# Fitting an antibody to the helices and strands of a HicB-like antitoxin domain

Acidic side chains are costly to strip of water, while nonpolar ones are readily buried. The site considered here mixes both across helices and strands, so a binder must cover one kind without stranding the other. The target is a HicB-like antitoxin domain-containing protein from the Microgenomates group, and the binder is an antibody Fv.

Target sequence: MGKVQFALSVIVIKEGDSFIAYSPALDLSTAGETYAEAKKRFEEAVGIFFEEISQKNTVDKALTELGWQKQNNEYLPPMVVGSQTENFSVPRFVN

Starting design: VH: QVQLVQSGAEVKKPGASVKVSCKGSGYSFAGYFIHWVRQAPGQRLEWIGEIYTSDSKTKYNQKFKGRVTLTVDISASTAYMELSSLRSEDTAVYYCAREGAMSPRYLDIWGQGTLVTVSS VL: DVVMTQSPLSLPVTPGEPASISCRSSQSLLKGFGRKLLNWYLQKPGQSPQLLIYGASNRASGVPDRFSGSGSGTDFTLKISRVEAEDVGVYYCMQSAQSPLTFGQGTKVEIK

Structure prediction before any mutation:
């Protein structure tokens, strides 16, 4: 019956003509031809993931293996807390 | 158990159409790609196309575009492939296969195959 | 289309010995997040294909650990450390990095 709300970090990259949505917390990815399509499919895949582990009674095992923490009978996902572009100097590699 | 069960063998004449069914069981059918792949006698596997079960969005191998139509009936947990204007070189075993939902682009469950024979 | 080339096309083996199958793609199959969009399937006589290895190196559920996959970019290898009689059939690599999905020619493994 009831729904539980939680936030997940989602990273989206463009690869050629495709968009890939990825959740580090679930090690789960989906693809789409647009950003919106990849996001919609990602939401469906998350639903499938939780439905399957609930039906198999493996919620605690699955989430613990993905690095989630259990506090006060709730599960807390790993979270992305930063993202930035940085410049690096590297040795020149030529023929 | 998770499985895909296909309709039975078909014999067709050139110019006819064939529609092969692929019923999923043991899992919730929505949210997966269903792929269609064929294998002519002595030939390698050949990808025909894919359909996303939640929205019926399709992508076809250009070789078959214009002759193939992929559809889904979610309420029946069944995917269909229809191939028209059949030729003798379309004689093959046709497979449906499910793409896993958790990571793109691997076919984790295959149907048993449907032999389609096109005899002149 | 990405062309997939397998070698050898026929591989007679003695039970208990190792086997190795090569697969080369005409374009890199490496994608973001370290994904390698190369899969291996086994088609035993009279059966549909079954997934052995996905993502170049991950064994599918139920696949014995004598099967291993490796490689990156355009060159991939499937190894069977100790061939058993039940391993006979045709092995296919498949790229899924771009449409159309394409398969290698197949490598027929048989007991000599």
């Amino acid at each position: 019956m009831g729904k539980v709300q939680f936030a997940l970090s989602v990273i989206v990259i463009k690869e050629g003509d495709s968009f890939i949505a990825y959740s580090p917390a679930l090690d789960l990815s989906t693809a789409g031809e647009t950003y919106a399509e990849a996001k919609k499919r990602f939401e469906e895949a998350v639903g499938i993931f939780f439905e399957e582990i609930s039906q198999k009674n493996t919620v605690d095992k699955a989430l613990t293996e993905l690095g989630w923490q259990k506090q006060n009978n709730e599960y807390l996902p790993p979270m992305v807390v930063g993202s930035q572009t940085e410049n690096f100097s590297v040795p020149r590699f030529v023929n | 158990q998770v499985q895909l069960v296909q309709s039975g063998a078909e014999v067709k004449k050139p110019g006819a159409s064939v529609k092969v069914s692929c019923k999923g069981s043991g899992y919730s059918f929505a949210g997966y790609f269903i792929h269609w792949v064929r294998q002519a006698p002595g030939q390698r596997l050949e990808w025909i196309g894919e359909i996303y079960t939640s929205d019926s969005k399709t992508k076809y191998n250009q070789k078959f575009k214009g002759r193939v139509t992929l559809t889904v009936d979610i309420s029946a947990s069944t995917a269909y492939m229809e191939l028209s204007s059949l030729r003798s070189e379309d004689t093959a075993v046709y497979y449906c296969a499910r793409e896993g939902a958790m990571s793109p682009r691997y076919l984790d469950i295959w149907g048993q195959g449907t032999l389609v024979t096109v005899s002149s | 289309d990405v062309v997939m080339t397998q070698s050898p096309l026929s591989l007679p083996v003695t039970p208990g010995e190792p086997a190795s199958i090569s697969c080369r793609s005409s374009q890199s199959l490496l994608k973001g997040f370290g994904r390698k969009l190369l899969n291996w399937y086994l088609q035993k006589p009279g059966q549909s294909p079954q997934l052995l290895i996905y993502g170049a190196s991950n064994r599918a559920s139920g696949v014995p650990d004598r099967f291993s996959g490796s490689g990156s970019g355009t060159d991939f290898t499937l190894k069977i450390s100790r061939v058993e009689a039940e391993d006979v059939g045709v092995y296919y690599c498949m790229q899924s990095a771009q449409s159309p999905l394409t398969f290698g020619q197949g490598t027929k493994v048989e007991i000599k």

The structures and binding effects described here, however plausible, are predictions and have not been measured. The prefixes H: and L: mark the binder's heavy and light chains, and unprefixed residues belong to the target. Numbering is sequential along each chain. Each variant is built on the best design so far, beginning with a design that cannot be placed reliably on the target.

## H:A101V

With H:A101V, the binder is predicted to bind more strongly than the starting design. A defined pose emerges, with H:Val101 of CDR-H3 resting against Ile48. Valine's extra methyl groups probably give the loop a nonpolar foothold on the helix. The edit is kept.

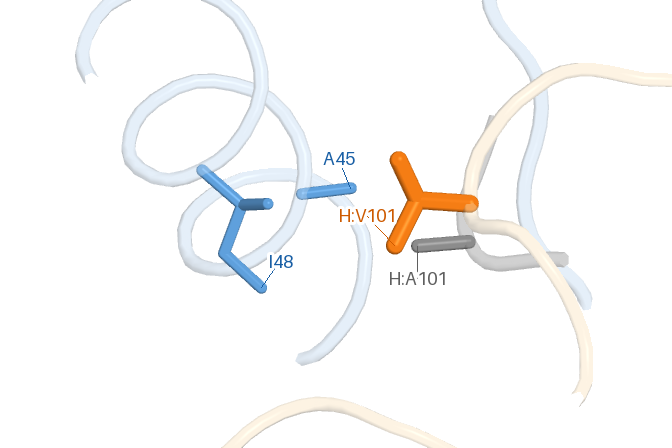
H:A101V is shown near Ala45 and Ile48, with the old side chain gray, the new one orange and target residues blue. Throughout, dashed lines are the polar contacts of just the one model drawn; the text goes by what most predictions agree on, which may be fewer bonds.

## L:F33D

For the binder carrying L:F33D, predicted association is strongly disfavored relative to the best design so far. L:Phe33 in CDR-L1 lies against Ile11, Ile13, Ile20 and Tyr22, whereas aspartate leaves the pose uncertain. A small, charged side chain presumably cannot replace a ring on this greasy patch. Phenylalanine stays.

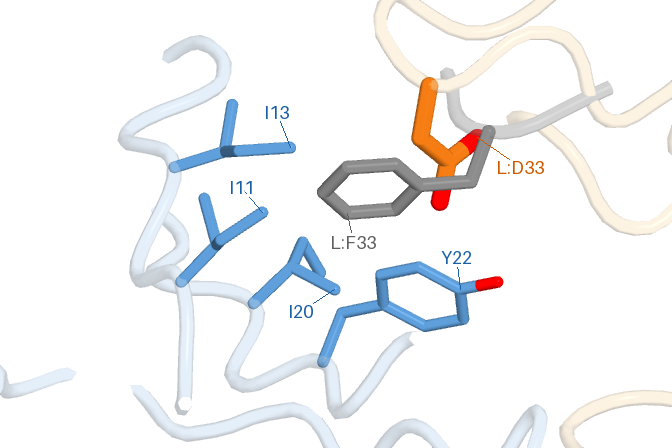
L:F33D is shown with Ile11, Ile13, Ile20 and Tyr22.

## H:K57Q/L:G32M

Benchmarked against the best design so far, H:K57Q/L:G32M ranks far lower for predicted binding. Beforehand, H:Lys57 in CDR-H2 forms a salt bridge with Glu37, and L:Gly32 in CDR-L1 makes a backbone hydrogen bond to Glu15. Afterward, no dependable pose remains. Lost charge or added bulk could be responsible, and both edits are dropped.

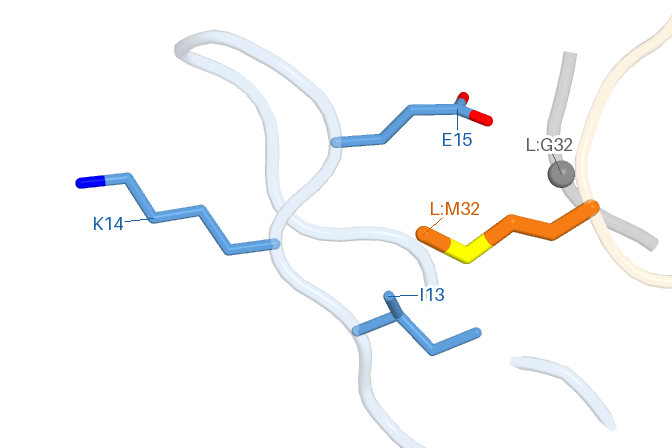
L:G32M is shown with Ile13, Lys14 and Glu15.

## H:G31L

The H:G31L variant is expected to bind more weakly than the best design so far. H:Gly31 in CDR-H1 only grazes Glu44 and Ile48, yet leucine makes the binder's placement uncertain. The loop may need glycine's small size or flexibility, and glycine is retained.

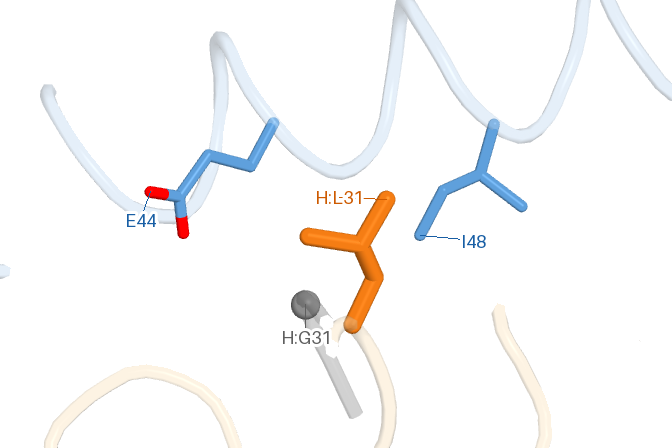
H:G31L is shown with Glu44 and Ile48.

## H:K59N

With H:K59N, computed association is on par with the best design so far. H:Lys59 in CDR-H2 just brushes Glu33, and asparagine makes no lasting contact. H:Lys57 gains a salt bridge to Glu33, which may compensate. The edit is not kept.

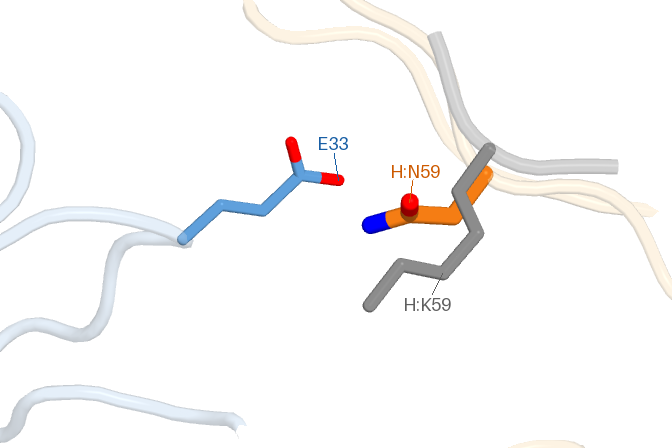
H:K59N is shown with Glu33.

## H:M102G/L:G32A

Against the best design so far, H:M102G/L:G32A ranks higher for predicted binding. In CDR-H3, methionine's packing against Phe49 gives way to glycine's light contact with Leu28 and Ser29, while H:Val101 now also reaches Ala45. L:Ala32 preserves the backbone bond to Glu15. Removing methionine may let the loop settle, though neither edit is tested alone. Both are carried forward.

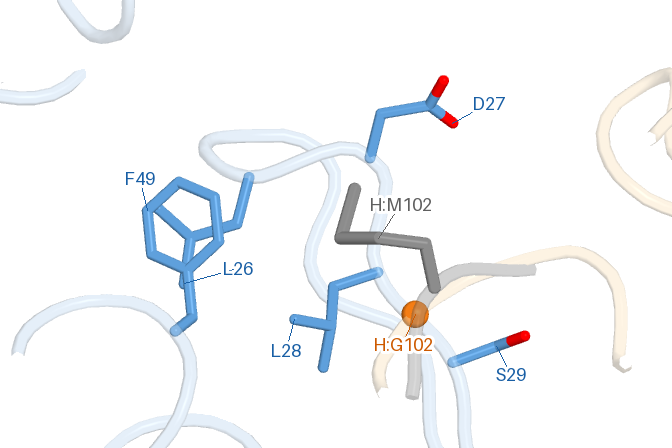
H:M102G is shown with Leu28, Ser29, Phe49 and nearby target residues.

## H:K57H/H:V101W/L:A32H

The H:K57H/H:V101W/L:A32H variant is predicted to bind far more weakly than the best design so far. The replaced residues supply the Glu37 salt bridge, the packing on Ala45 and Ile48, and the Glu15 backbone bond. Without them the pose is unresolved. Mostly neutral histidine is a poor substitute for lysine, and the new rings may crowd the interface. All are discarded.

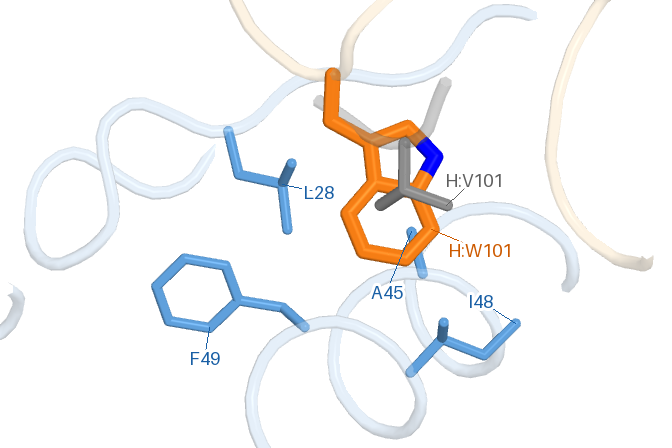
H:V101W is shown with Leu28, Ala45, Ile48 and Phe49.

## H:S28T/H:Y32R/H:S103L

For the binder carrying H:S28T/H:Y32R/H:S103L, modelled association is favored over the best design so far. In CDR-H1, H:Thr28 hydrogen-bonds to Glu51 where serine has no stable partner, and H:Arg32 keeps tyrosine's Ile48 contact while adding a salt bridge to Glu52. In CDR-H3, H:Ser103 touches Leu28 and hydrogen-bonds to Ser29; leucine instead packs against Ile20 and Ser29, bonding to the latter backbone to backbone.

H:Lys57 and H:Lys59 also gain salt bridges to Glu33. Charge pairing and nonpolar burial plausibly both contribute, and the edits advance together.

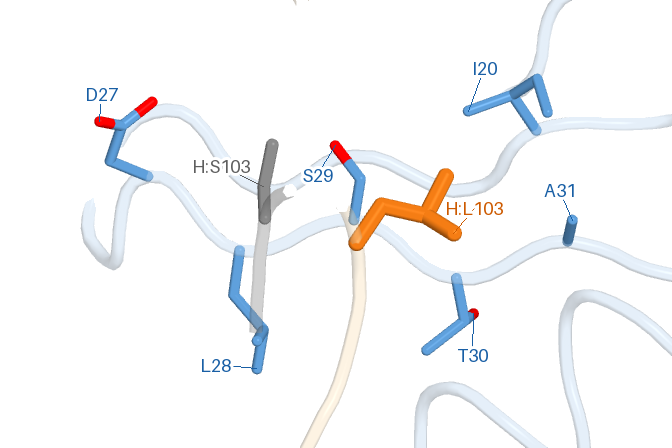
H:S103L is shown with Ile20 and the strand from Asp27 to Ala31.

## H:G100A

Benchmarked against the best design so far, H:G100A ranks lower for predicted binding. Neither residue at this CDR-H3 position holds a target contact, but L:Phe33 loses its packing on Ile20. The effect may be indirect, through loop shape. Glycine stays.

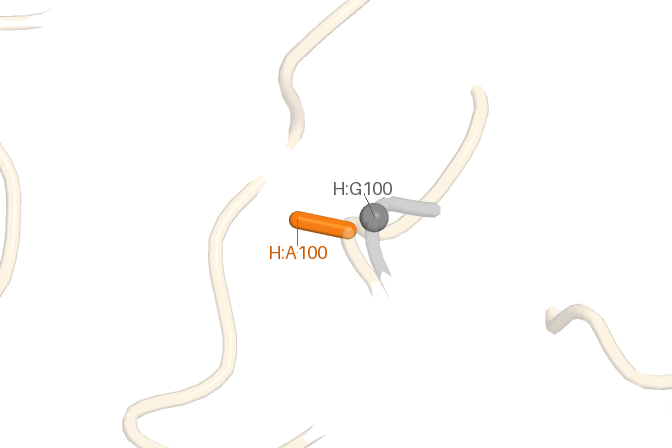
H:G100A is shown with no target residue close enough to draw.

## L:A32S

The L:A32S variant is expected to bind about as strongly as the best design so far. Serine keeps the backbone bond to Glu15 and adds a further hydrogen bond to it. That gain may only repay the cost of taking a hydroxyl out of water. Alanine is retained.

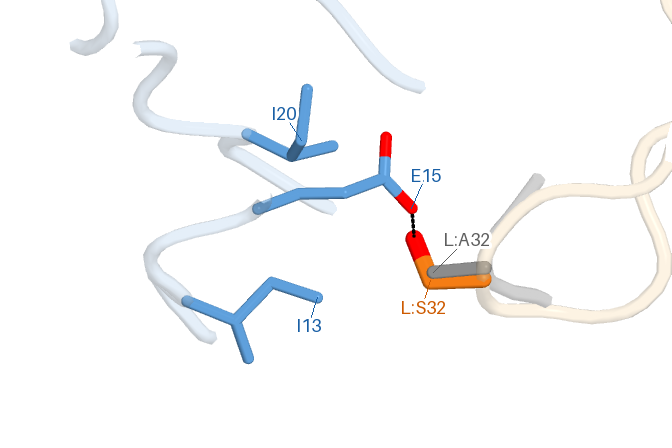
L:A32S is shown with Ile13, Glu15 and Ile20.

## H:R32Y/H:S54Y

With H:R32Y/H:S54Y, predicted association is disfavored relative to the best design so far. H:Tyr32 still covers Ile48 but offers Glu52 a hydrogen bond in place of a salt bridge. In CDR-H2, H:Tyr54 leans on Glu44 where serine hydrogen-bonds to it. H:Lys57 also approaches the like-charged Arg41, and L:Phe33 leaves Ile20. Poorer pairing with the glutamates is one plausible cause. Neither edit is kept.

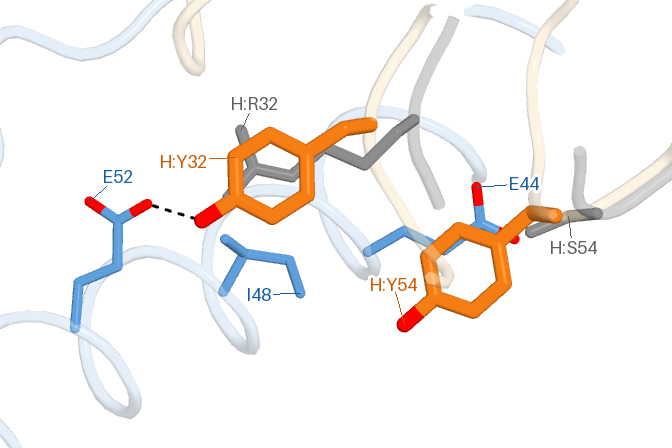
H:R32Y/H:S54Y is shown with Glu44, Ile48 and Glu52.

## H:F33L/H:R98K/H:V101G

Compared with the best design so far, H:F33L/H:R98K/H:V101G ranks lower for computed binding. H:Phe33's packing on Arg41 disappears from CDR-H1, as does H:Arg98's faint Glu52 contact from CDR-H3. H:Gly101 gives up Ala45 and Ile48 and merely skims Leu28. H:Leu103 also loses Ile20 and its Ser29 backbone bond. The smaller side chains seem to loosen the fit, and they are rejected.

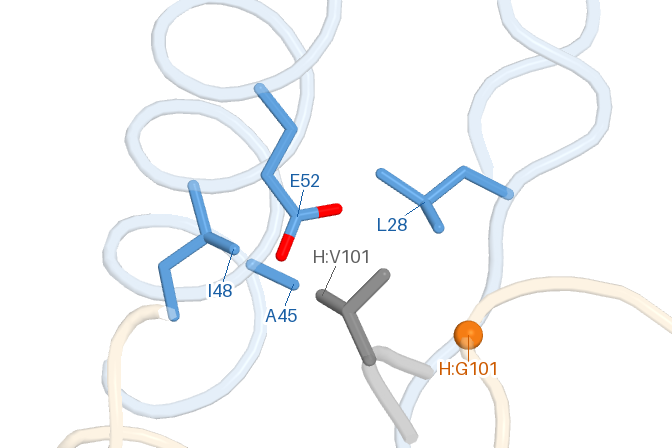
H:V101G is shown with Leu28, Ala45, Ile48 and Glu52.

## H:L107F

With H:L107F, the binder is predicted to bind about as strongly as the best design so far. Neither side chain at this CDR-H3 position engages the target consistently, which fits the neutral result. Leucine stays.

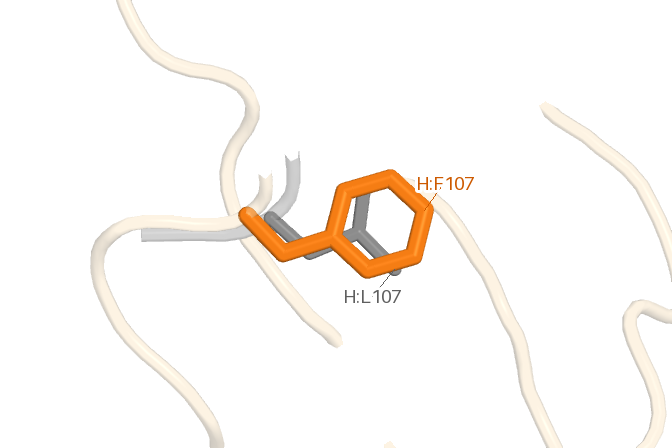
H:L107F is shown with no target residue within drawing range.

## H:R32M/H:L103N

For the binder carrying H:R32M/H:L103N, modelled association roughly matches the best design so far. Methionine keeps Ile48 but loses the Glu52 salt bridge, which H:Arg98 takes up. Asparagine trades Ile20 and the backbone pairing for contacts with Tyr22 and Leu28 and hydrogen bonds to Asp27 and Ser29. H:Val101 gains Leu28 and Phe49, while H:Lys59 loses its Glu33 bridge. Gains and losses appear to cancel, and the edits are set aside.

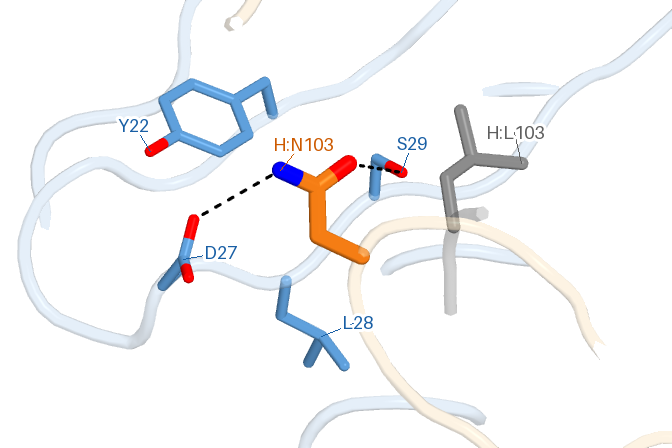
H:L103N is shown with Tyr22, Asp27, Leu28 and Ser29, the old binder laid onto the new pose.

## H:A30P/H:K57R

Against the best design so far, H:A30P/H:K57R ranks lower for predicted binding. Proline removes alanine's marginal Ile48 contact in CDR-H1. H:Arg57 keeps the Glu37 bridge but loses Glu33 and lies near Arg41. A new bridge from H:Asp55 to Lys40 apparently fails to offset the altered charge pairing or proline's backbone restraint. Both edits are dropped.

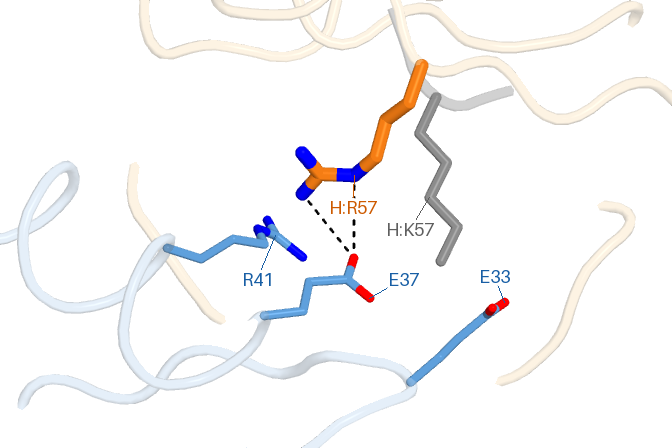
H:K57R is shown with Glu33, Glu37 and Arg41.

## H:K57Y

The H:K57Y variant is expected to bind more weakly than the best design so far. Lysine's salt bridges to Glu33 and Glu37 are replaced by a hydrogen bond to Glu33. This isolated edit suggests that a flexible positive side chain suits these glutamates better than a neutral ring. Lysine remains.

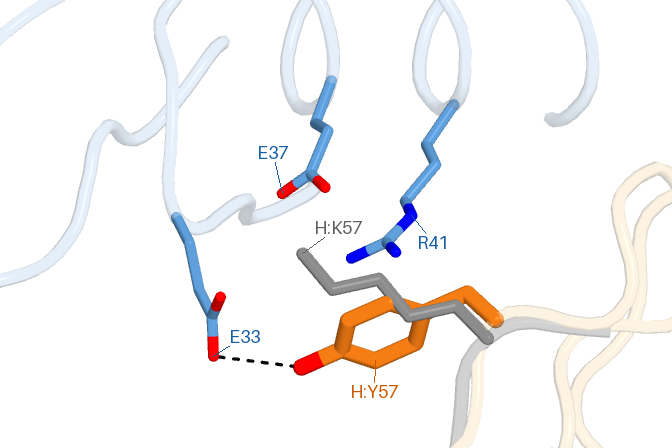
H:K57Y is shown with Glu33, Glu37 and Arg41.

## H:R32I/H:L103Q/L:A32N

With H:R32I/H:L103Q/L:A32N, computed association is disfavored relative to the best design so far. H:Ile32 scarcely reaches Ile48 and leaves Glu52 to H:Arg98. H:Gln103 loses Ile20 and only grazes Ser29, while L:Asn32 keeps the Glu15 backbone bond. Thinner packing, along with the loss of H:Lys59's bridge to Glu33, may explain the decline. None is carried forward.

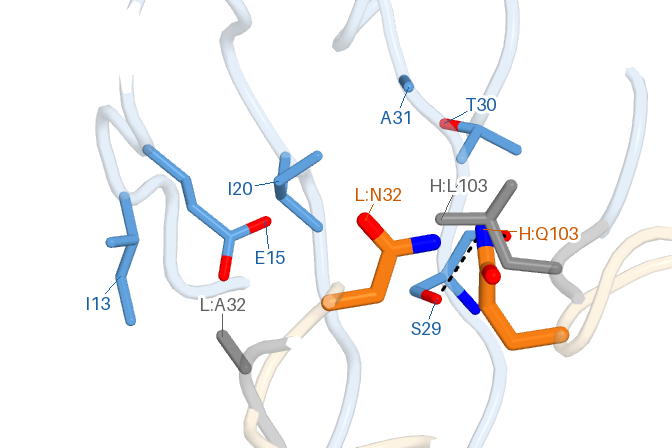
H:L103Q/L:A32N is shown with Ile13, Glu15, Ile20 and Ser29 to Ala31.

## L:L37Y

Benchmarked against the best design so far, L:L37Y ranks higher for predicted binding. Neither residue at this CDR-L1 position makes a persistent target contact. H:Arg98 gains a salt bridge to Glu52, but the contacts do not explain how the edit brings this about. The edit is kept.

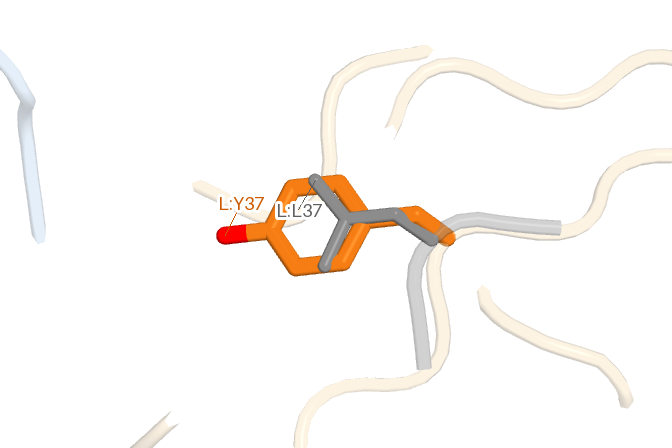
L:L37Y is shown with no target residue near enough to draw.

## What this target wants from a binder

The best design overall carries H:S28T/H:Y32R/H:A101V/H:M102G/H:S103L/L:G32A/L:L37Y. Its predicted binding is far better than that of the starting design, and its modelled interface is moderately confident.

Final design: VH: QVQLVQSGAEVKKPGASVKVSCKGSGYTFAGRFIHWVRQAPGQRLEWIGEIYTSDSKTKYNQKFKGRVTLTVDISASTAYMELSSLRSEDTAVYYCAREGVGLPRYLDIWGQGTLVTVSS VL: DVVMTQSPLSLPVTPGEPASISCRSSQSLLKAFGRKYLNWYLQKPGQSPQLLIYGASNRASGVPDRFSGSGSGTDFTLKISRVEAEDVGVYYCMQSAQSPLTFGQGTKVEIK

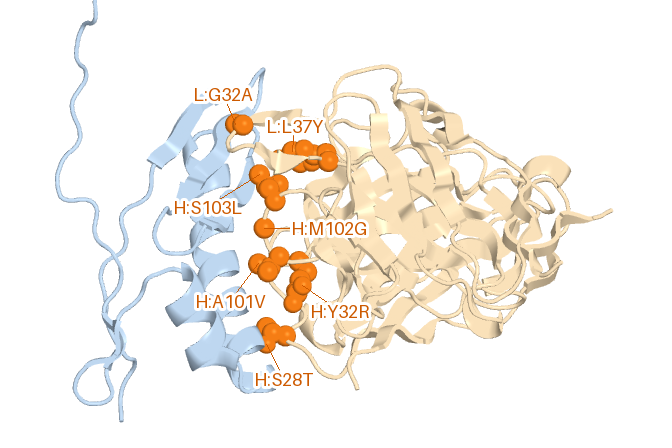
The final complex is shown with the target pale blue, the binder pale orange and side chains that differ from the start as orange spheres.

The predictions favor nonpolar anchors on both the helical and strand surfaces: a compact valine at H:101 against Ala45 and Ile48, and an aromatic ring at L:33 against Ile13 and Tyr22. H:Leu103 adds packing and a backbone bond to Ser29, although asparagine is tolerated there alongside H:Met32.

Around these anchors, they favor positive or hydrogen-bonding partners for the acidic residues. H:Lys57 pairs with Glu33 and Glu37, supported by the more replaceable H:Lys59, and arginine at H:32 or H:98 meets Glu52. H:Thr28 bonds to Glu51, H:Tyr52 and H:Ser54 to Glu44, and L:Arg35 to Asp27, while H:Phe33 lies against Arg41, though none of these is tested alone. A small residue at L:32 suffices for the backbone bond to Glu15. Positions without direct contacts can matter too, as with L:Tyr37.

The predictions disfavor aspartate on the nonpolar strand patch, loss of lysine at H:57, and larger residues in place of H:Gly31 or H:Gly100. On the weaker evidence of combined edits, they also disfavor bulky side chains at L:32 and either extreme of size at H:101.